How does a small helical protein grip a surface that offers little to hold? This site, on a DNA replication complex GINS family protein from an unclassified Nitrososphaerota archaeon, presented a low stretch of alanine and glycine, a few larger hydrophobic side chains, and scattered charges of both signs. Every structure and binding verdict here came from computation, with nothing measured.

The target sequence: MAEAARISSAQKAGRAGYDLEDVKVTFTADISTSVSGTDVSGREGDVLNLPRWVARALEEGGHARVDEPSMEPELKQAISKENGLDDYQLASLDDHFYVRVQAHLERAPQQKREELGSMLNSLVRSRVSKIARLVISSKLSATNAEKLTIEERSLYEQMRASHDEFVAHATGGAA

The starting 74-residue minibinder: DAYKKLKKLLKFAKENGIIDEEIKEEVEDLIEFYEDNKGVELFKSWLDKQLKKMIKLLKDIIIIFEKKKKKKKQ

Predicted starting complex, target first:
Amino acid sequence: MAEAARISSAQKAGRAGYDLEDVKVTFTADISTSVSGTDVSGREGDVLNLPRWVARALEEGGHARVDEPSMEPELKQAISKENGLDDYQLASLDDHFYVRVQAHLERAPQQKREELGSMLNSLVRSRVSKIARLVISSKLSATNAEKLTIEERSLYEQMRASHDEFVAHATGGAA
Amino acid sequence: DAYKKLKKLLKFAKENGIIDEEIKEEVEDLIEFYEDNKGVELFKSWLDKQLKKMIKLLKDIIIIFEKKKKKKKQ
């Protein structure tokens, strides 16, 4: 319960951060309107950077298209990079990688969702194994910390805390 | 003090009913995460970025609200 709530908190915070990111948007019609307190204006064909939650509302209304790469090639590439590294090395994932994959899965047809979900599970299992190895090491470098997503940083913190607590109890606090 | 500025701006936006419910919930989720994790070095850089973005968002909303309020006085 408490551990699930902490991971859920990191997932919610990660989603909020993802929605705050600017994303490239192409207008599909002339528009001048206000979206949730933000003024938006442009002509068909204009390209702007807008916060993702504004961009999403415009796309849902049929006024714009969000310009971003397909997540399927990016997920395949992430798996390939991860598998090409040894058991002690992590590939770098951006802060909101899992949020982006989940947003893509929410929009995918069921057959694609099952295929991509299996690929995602493979990547997650590989990375969790490597994160566990980092947890039992003596320190986490800033370089390795930057390779983790927000959710993975939360996982590392929780696992490290449990690890340190167990070791302290098992050894009576002996260094 | 960016965190105190954020909370002041959020309070103003909530009191004046000028923030979308979905956005309000997401800002509150980030604030809660910040309070729980502000001493954790692993999150510091990311949290600093999110605080700046949230402040910018709320300032933009408030600026539009103030312009609308000024037009009604005319």

The binder met the target through its second and third helices and neighboring loops. Each mutant was built from, and compared with, the best design so far, called the template.

## Mutant 1

Modeling suggested that, upon Glu26Leu+Phe43Lys, the binder lost affinity. In helix 2, Leu26 removed a negative charge beside the target's Asp19 and reached its Trp53. In the loop before helix 3, Lys43 hydrogen-bonded to target Ser154 but put a positive charge near Arg153, where a ring had been. That exchange, or binder Ile64 leaving target Thr38 and Asp39, may have outweighed the gains.

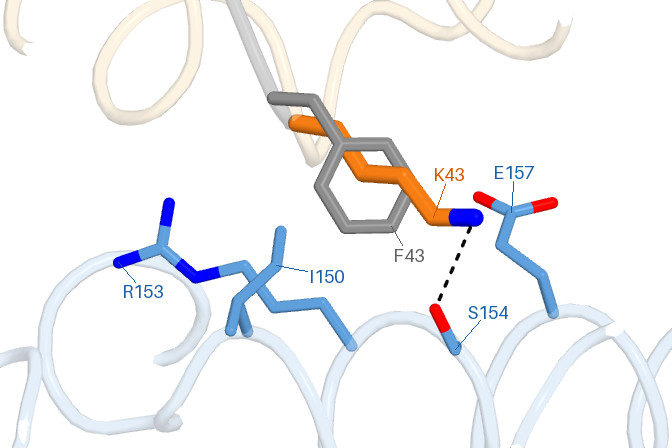
Phe43Lys beside target Ile150, Arg153, Ser154 and Glu157, with the old side chain gray, the new one orange and target residues blue. Here and below, any dashes link polar atoms that lie close in one sampled model; the discussion ignores those that don't recur across predictions.

## Mutant 2

For the Leu30Asn+Gln50Ser+Asp60Tyr variant, binding probably deteriorated sharply, and no reliable complex emerged. Leu30, in helix 2, had covered the target's Ala13 and Ala16, while the other two positions, in helix 3, had only grazed the target. A polar amide over those methyl groups was a plausible culprit.

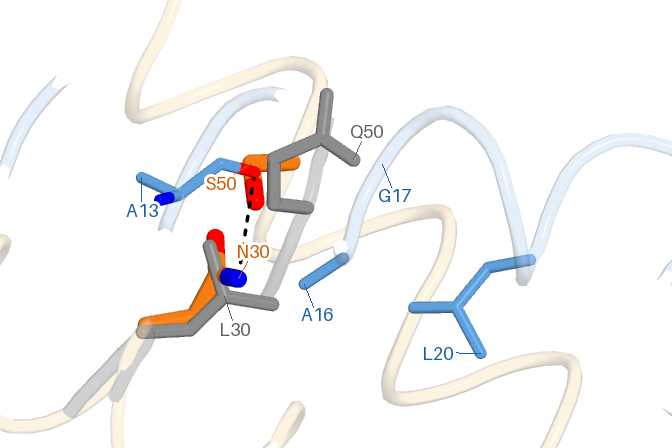
Leu30Asn and Gln50Ser with target Ala13, Ala16, Gly17 and Leu20.

## Mutant 3

The Asp29Glu+Leu30Lys+Gln50Val variant was predicted to bind far worse, again without a trustworthy placement. Glu29 preserved the acid that had lain against the target's Lys12. Lys30 was the more drastic substitution, since the target's alanines could offer its charge no partner.

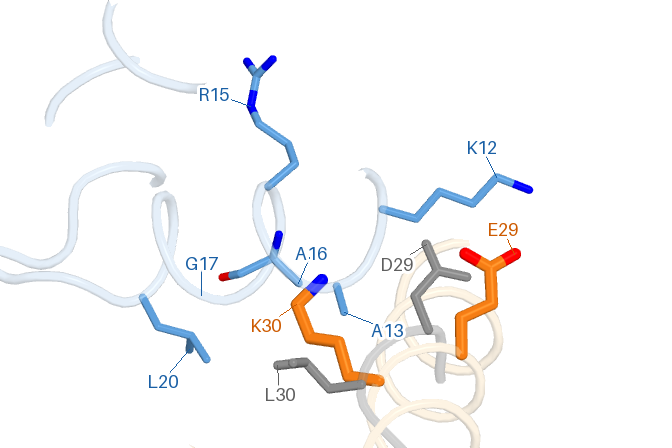
Leu30Lys and Asp29Glu, laid onto the earlier design's pose, near target Lys12, Ala13 and Ala16.

## Mutant 4

Upon Glu22Asp+Leu30Gly+Leu42Phe, predicted affinity fell steeply and the binding mode became uncertain. Asp22 shortened the acid that had paired with target Arg56. Gly30 removed a side chain and probably loosened the helix, while Phe42 enlarged a loop residue nestled among target Leu140, Ala145, Arg153 and Glu157. Any of these could have hurt.

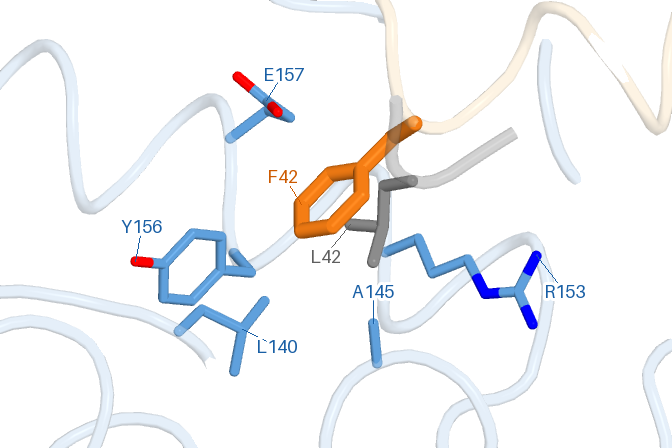
Leu42Phe among target Leu140, Ala145, Arg153, Tyr156 and Glu157.

## Mutant 5

For Asn37Met+Val40Ser, binding probably improved. Neither residue at binder position 37 made steady contact. In the loop, valine had merely leaned on the target's Glu157, whereas serine hydrogen-bonded to it, which seemed a better use of a carboxylate. Binder Phe43 also reached target Ile150, and Gln50 settled against target Gly17. This mutant became the template.

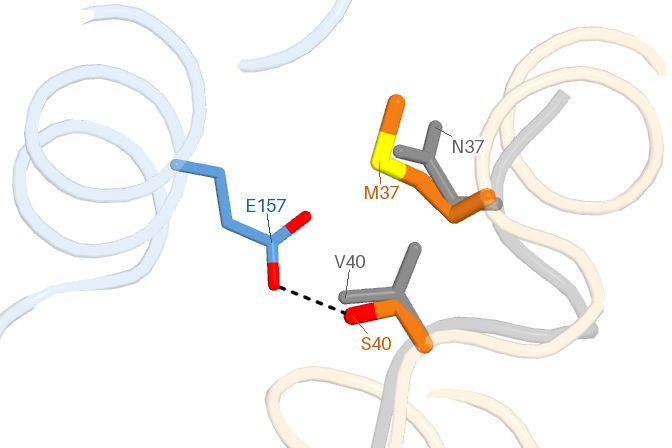
Asn37Met and Val40Ser with target Glu157.

## Mutant 6

The Ile31Met+Phe43Lys+Lys68Leu variant was modeled as a far worse binder, with no dependable docking. Ile31 had made no steady contact, and Lys68 only brushed target Ser34. Phe43, however, had spread across the target's Ile150, Arg153, Ser154 and Glu157, so suspicion fell again on trading its ring for a charge.

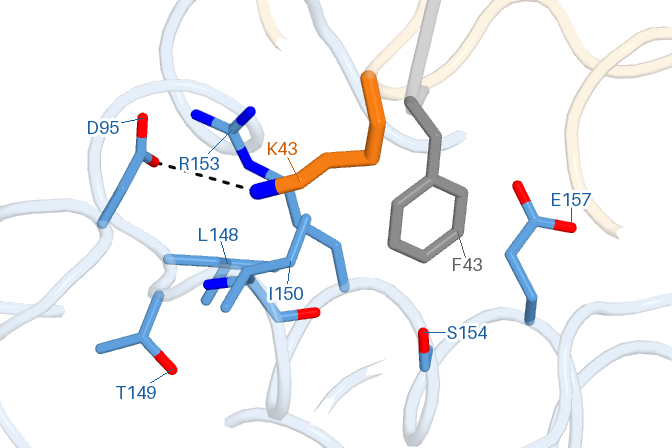
Phe43Lys with target residues including Ile150, Arg153, Ser154 and Glu157.

## Mutant 7

Modeling suggested that Leu30Ala+Leu57Val cost affinity. Ala30 touched target Ala13, although Leu30 had lacked steady contact in this template. In helix 3, the shorter Val57 left the target's Trp53 for its Leu20. The binder shifted, and its Lys53 gained a salt bridge to target Glu21, but Trp46 left target Ala13 and Leu42 lost a backbone hydrogen bond to target Arg153. Smaller side chains apparently seated the helices less well.

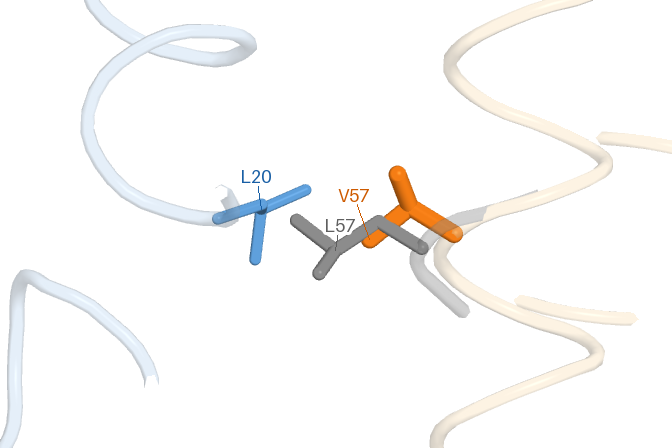
Leu57Val near target Leu20, with the old binder laid onto the new pose.

## Mutant 8

With Glu22Phe+Gln50Met+Ile61Pro, binding probably weakened. Phe22 gave up the salt bridge to target Arg56 for only glancing contact, while Met50 stayed against target Gly17. Pro61 lost isoleucine's contact with target Gly37 and may have bent helix 3. Consistent with that, the binder moved, and its Met54 and Ile64 lost their contacts.

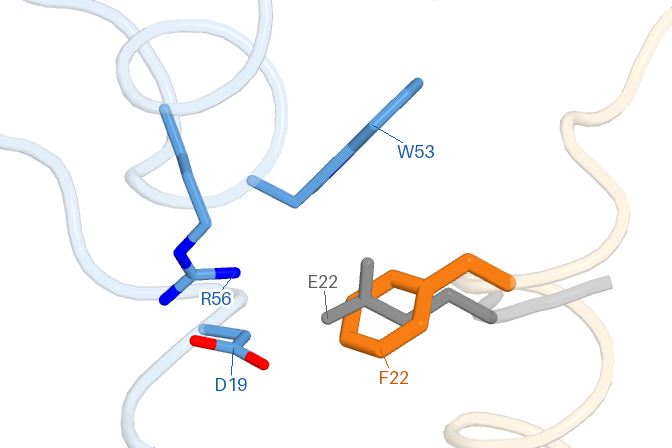
Glu22Phe near target Asp19, Trp53 and Arg56.

## Mutant 9

The Phe33Asn+Lys53Phe variant was expected to bind far worse, and could not be placed with confidence. Phe33, in helix 2, had lain across the target's Ser9, Ala10 and Ala13, a low surface that asparagine would probably cover poorly. The binder's Lys53 had rested on target Leu20, so its replacement could also have contributed.

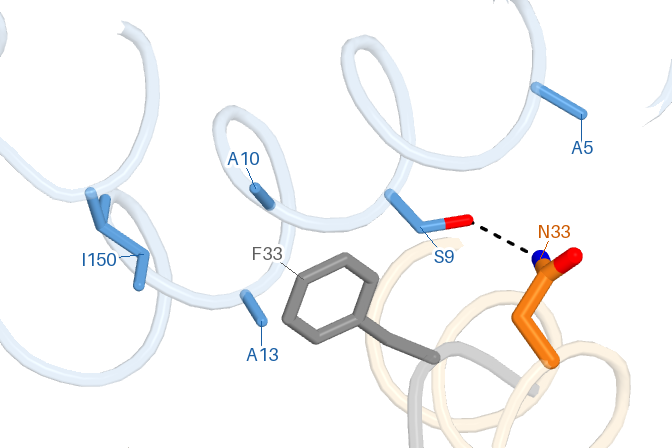
Phe33Asn over target Ser9, Ala10 and Ala13.

## Mutant 10

Upon Gln50Asn+Asp60Asn+Ile64Lys, the binder gained predicted affinity. Ile64 had rested against the target's Thr38 and Asp39. Lys64 instead formed a salt bridge with Asp39, hydrogen-bonded to Ser34 and touched Gly37, a natural match for these polar strands and their loop. Asn50 met target Leu20, Asn60 grazed target Gly37, and binder Asp36 gained a hydrogen bond to target Ser9. Lysine offered the clearest explanation, though it was never tested alone. All three substitutions entered the template.

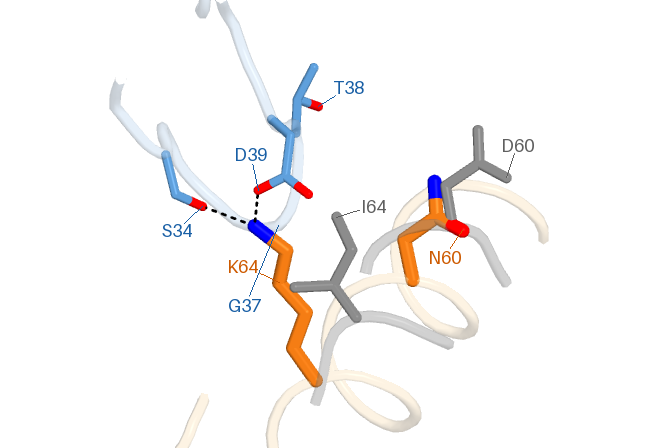
Ile64Lys and Asp60Asn beside target Ser34, Gly37, Thr38 and Asp39.

## Mutant 11

For Ile23Val+Glu26Ile+Lys44Ala, binding probably deteriorated. Val23 kept its contact with target Trp53, Ile26 added contacts with target Leu20 and Trp53, and position 44 stayed off the interface. Locally this looked attractive. Elsewhere, though, binder Asp36 lost its bond to target Ser9 and Met54 left target Leu20, so the extra packing may have come at the expense of the overall fit.

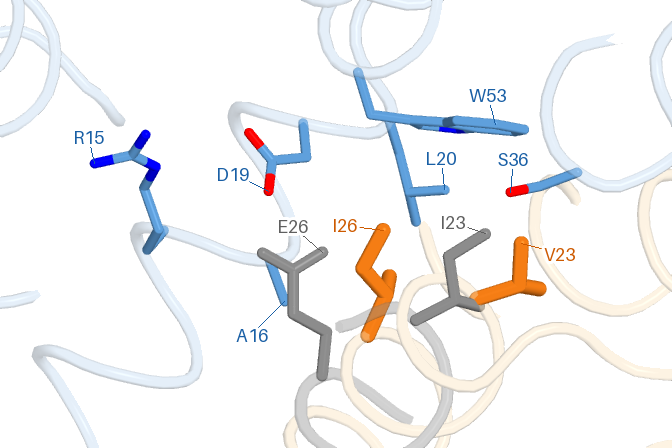
Glu26Ile and Ile23Val near target Ala16, Asp19, Leu20 and Trp53.

## Mutant 12

The Glu26Ile+Asp36Val variant was predicted to bind much worse. Ile26 made the same contacts as in the previous mutant. Val36, in helix 2, touched the target's Arg6 but could not replace aspartate's hydrogen bond to Ser9. Binder Lys53 and Ile61 also lost contacts, and a new salt bridge from Glu32 to target Lys12 apparently did not compensate.

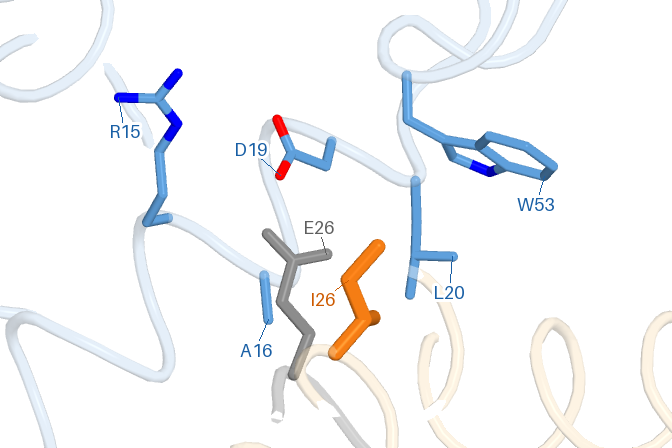
Glu26Ile with target Arg15, Ala16, Asp19, Leu20 and Trp53.

## Mutant 13

Modeling suggested that, upon Asp29Tyr+Phe33Tyr+Ser40Val, the binder lost much of its affinity. Tyr29 still touched target Lys12, but without a complementary charge. Tyr33 kept phenylalanine's contacts and brought a hydroxyl-bearing ring to the nonpolar target Ile150. Val40 surrendered the hydrogen bond to target Glu157. Packing largely survived, so poorer polar matching seemed the likelier cause.

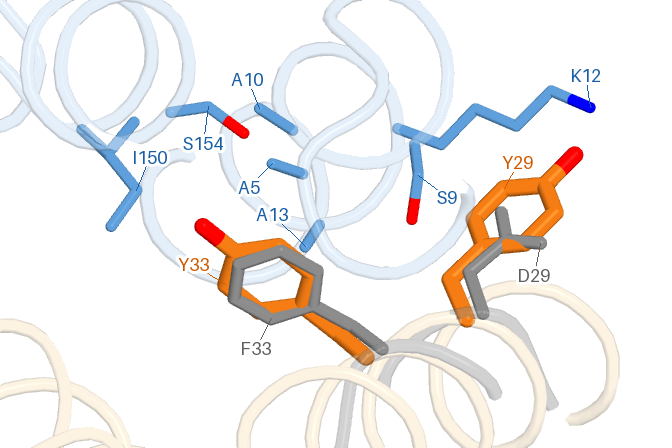
Phe33Tyr and Asp29Tyr near target Ser9, Ala10, Lys12, Ala13 and Ile150.

## Mutant 14

For Phe33Trp+Leu42Arg, binding probably declined. Trp33 extended to target Ala5 and Ile150 and hydrogen-bonded to Ser154. Arg42 paired with target Glu157, but approached the like-charged Arg160 and abandoned leucine's contacts with Leu140 and Arg153. The binder shifted, breaking its Glu22 salt bridge and Asp36 hydrogen bond. The larger side chains seemed to buy new interactions by displacing established ones.

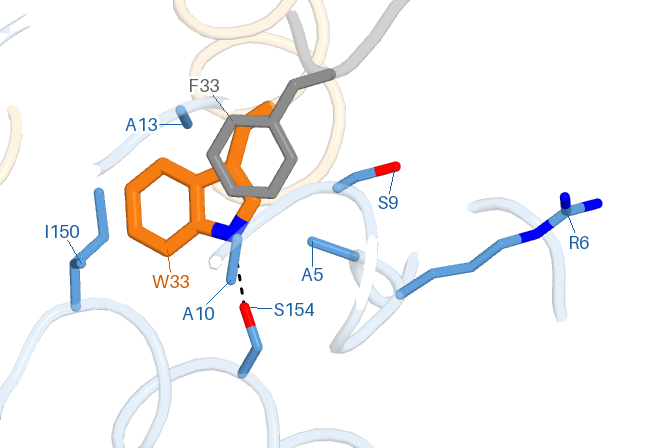
Phe33Trp with target Ala5, Ser9, Ala10, Ala13, Ile150 and Ser154.

## Mutant 15

The Ser40Arg+Leu42Gln+Phe43Trp variant was modeled as binding far worse. All three loop residues engaged the target's Glu157, Arg40 by a salt bridge and the others by hydrogen bonds. Yet position 42 lost target Leu140, position 43 lost target Ile150, and binder Leu57 left target Trp53. Crowding polar groups around one carboxylate appeared a poor exchange for hydrophobic packing.

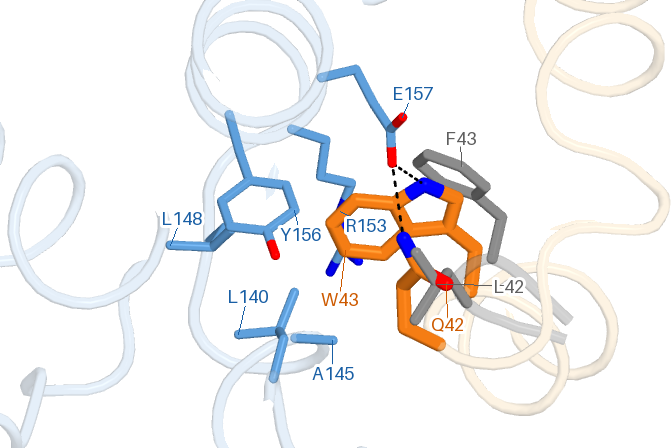
Phe43Trp and Leu42Gln near target Leu140, Arg153 and Glu157, with the old binder laid onto the new pose.

## Mutant 16

Upon Ile23Val+Met37Gln+Phe43Leu, computed affinity dropped substantially. Val23 touched target Leu20 as well as Trp53, and Gln37 met target Arg6. Of phenylalanine's partners, Leu43 retained only Arg153, perhaps because a branched chain lacked the reach. The binder also shifted, losing the Asp36 hydrogen bond and the contact between Leu57 and target Trp53.

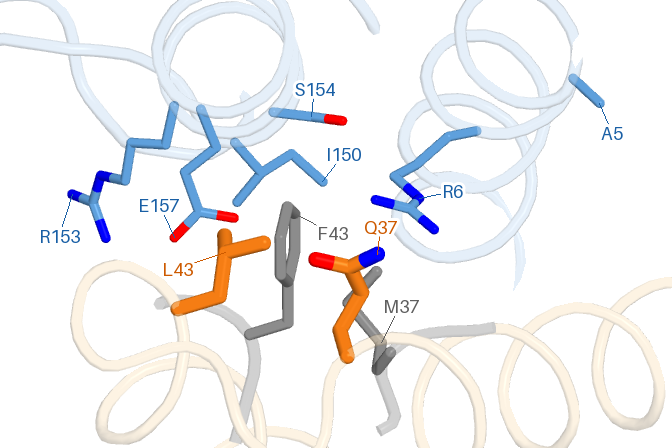
Phe43Leu and Met37Gln with target Arg6, Ile150, Arg153, Ser154 and Glu157.

## Mutant 17

With Ser40Ala+Lys49Gly+Lys53Arg, binding probably worsened. Arg53 lay against target Leu20 just as lysine had. Ala40 lacked the hydroxyl that had bonded to target Glu157, the evident loss at the interface, although Gly49, which made no steady contact, could have destabilized helix 3.

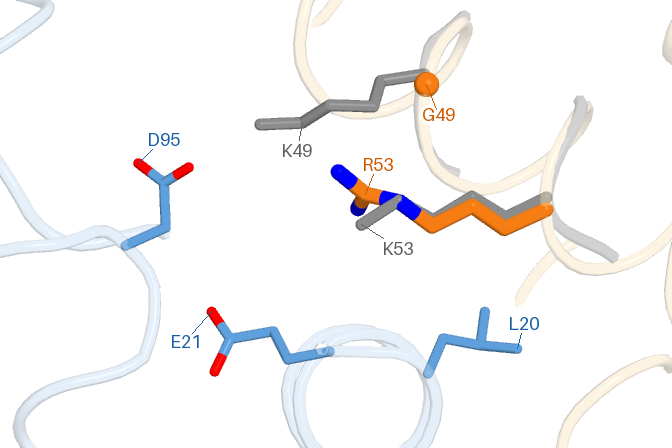
Lys53Arg and Lys49Gly near target Leu20, Glu21 and Asp95.

## Mutant 18

The Phe43Met+Asn60Gly variant was predicted to bind about as well as the template. Met43 lost target Glu157 but kept Ile150, Arg153 and Ser154, suggesting that a long, flexible, nonpolar chain could stand in for the ring. Gly60, like asparagine, only skimmed target Gly37. With no clear gain, the template was retained.

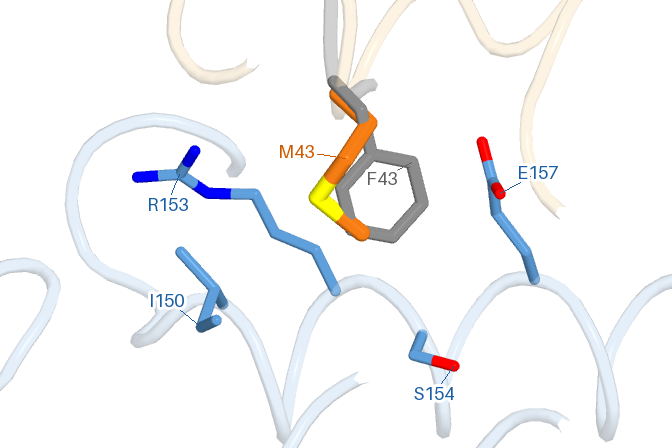
Phe43Met against target Ile150, Arg153, Ser154 and Glu157.

## What the target wanted

The best design was mutant 10, carrying Asn37Met+Val40Ser+Gln50Asn+Asp60Asn+Ile64Lys. It had a confidently modeled interface and was predicted to bind better than the start.

Its sequence: DAYKKLKKLLKFAKENGIIDEEIKEEVEDLIEFYEDMKGSELFKSWLDKNLKKMIKLLKNIIIKFEKKKKKKKQ

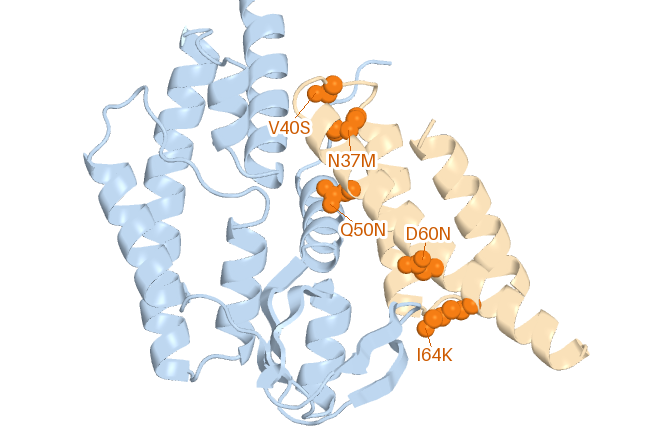
The whole final complex, with the target pale blue, the binder pale orange and side chains that differ from the start as orange spheres.

The predictions favored a largely hydrophobic center. Binder Leu30, Phe33 and Trp46 covered the target's alanine-rich helix, with Trp46, which was never varied, also hydrogen-bonding to target His96. Binder Ile23 and Leu57 met target Trp53, while Asn50, Lys53 and Met54 gathered around target Leu20. In the binder's loop, leucine suited position 42, beside target Leu140, and phenylalanine or methionine suited position 43, across target Ile150, Arg153 and Ser154.

Around that center, the models favored matched polar groups: serine at binder position 40 for target Glu157, lysine at 64 for target Asp39 and Ser34, aspartate at 36 for target Ser9, and glutamate at 22 for target Arg56.

Because substitutions always came in groups, the warnings remained inferences. The predictions disfavored small or polar residues at binder position 30, replacements for Phe33 or Leu42, lysine, leucine or tryptophan at 43, and proline in helix 3. Even replacing Glu26, despite its like-charged neighbor on the target, Asp19, never accompanied a gain. Extra contacts were not enough when established ones were lost elsewhere.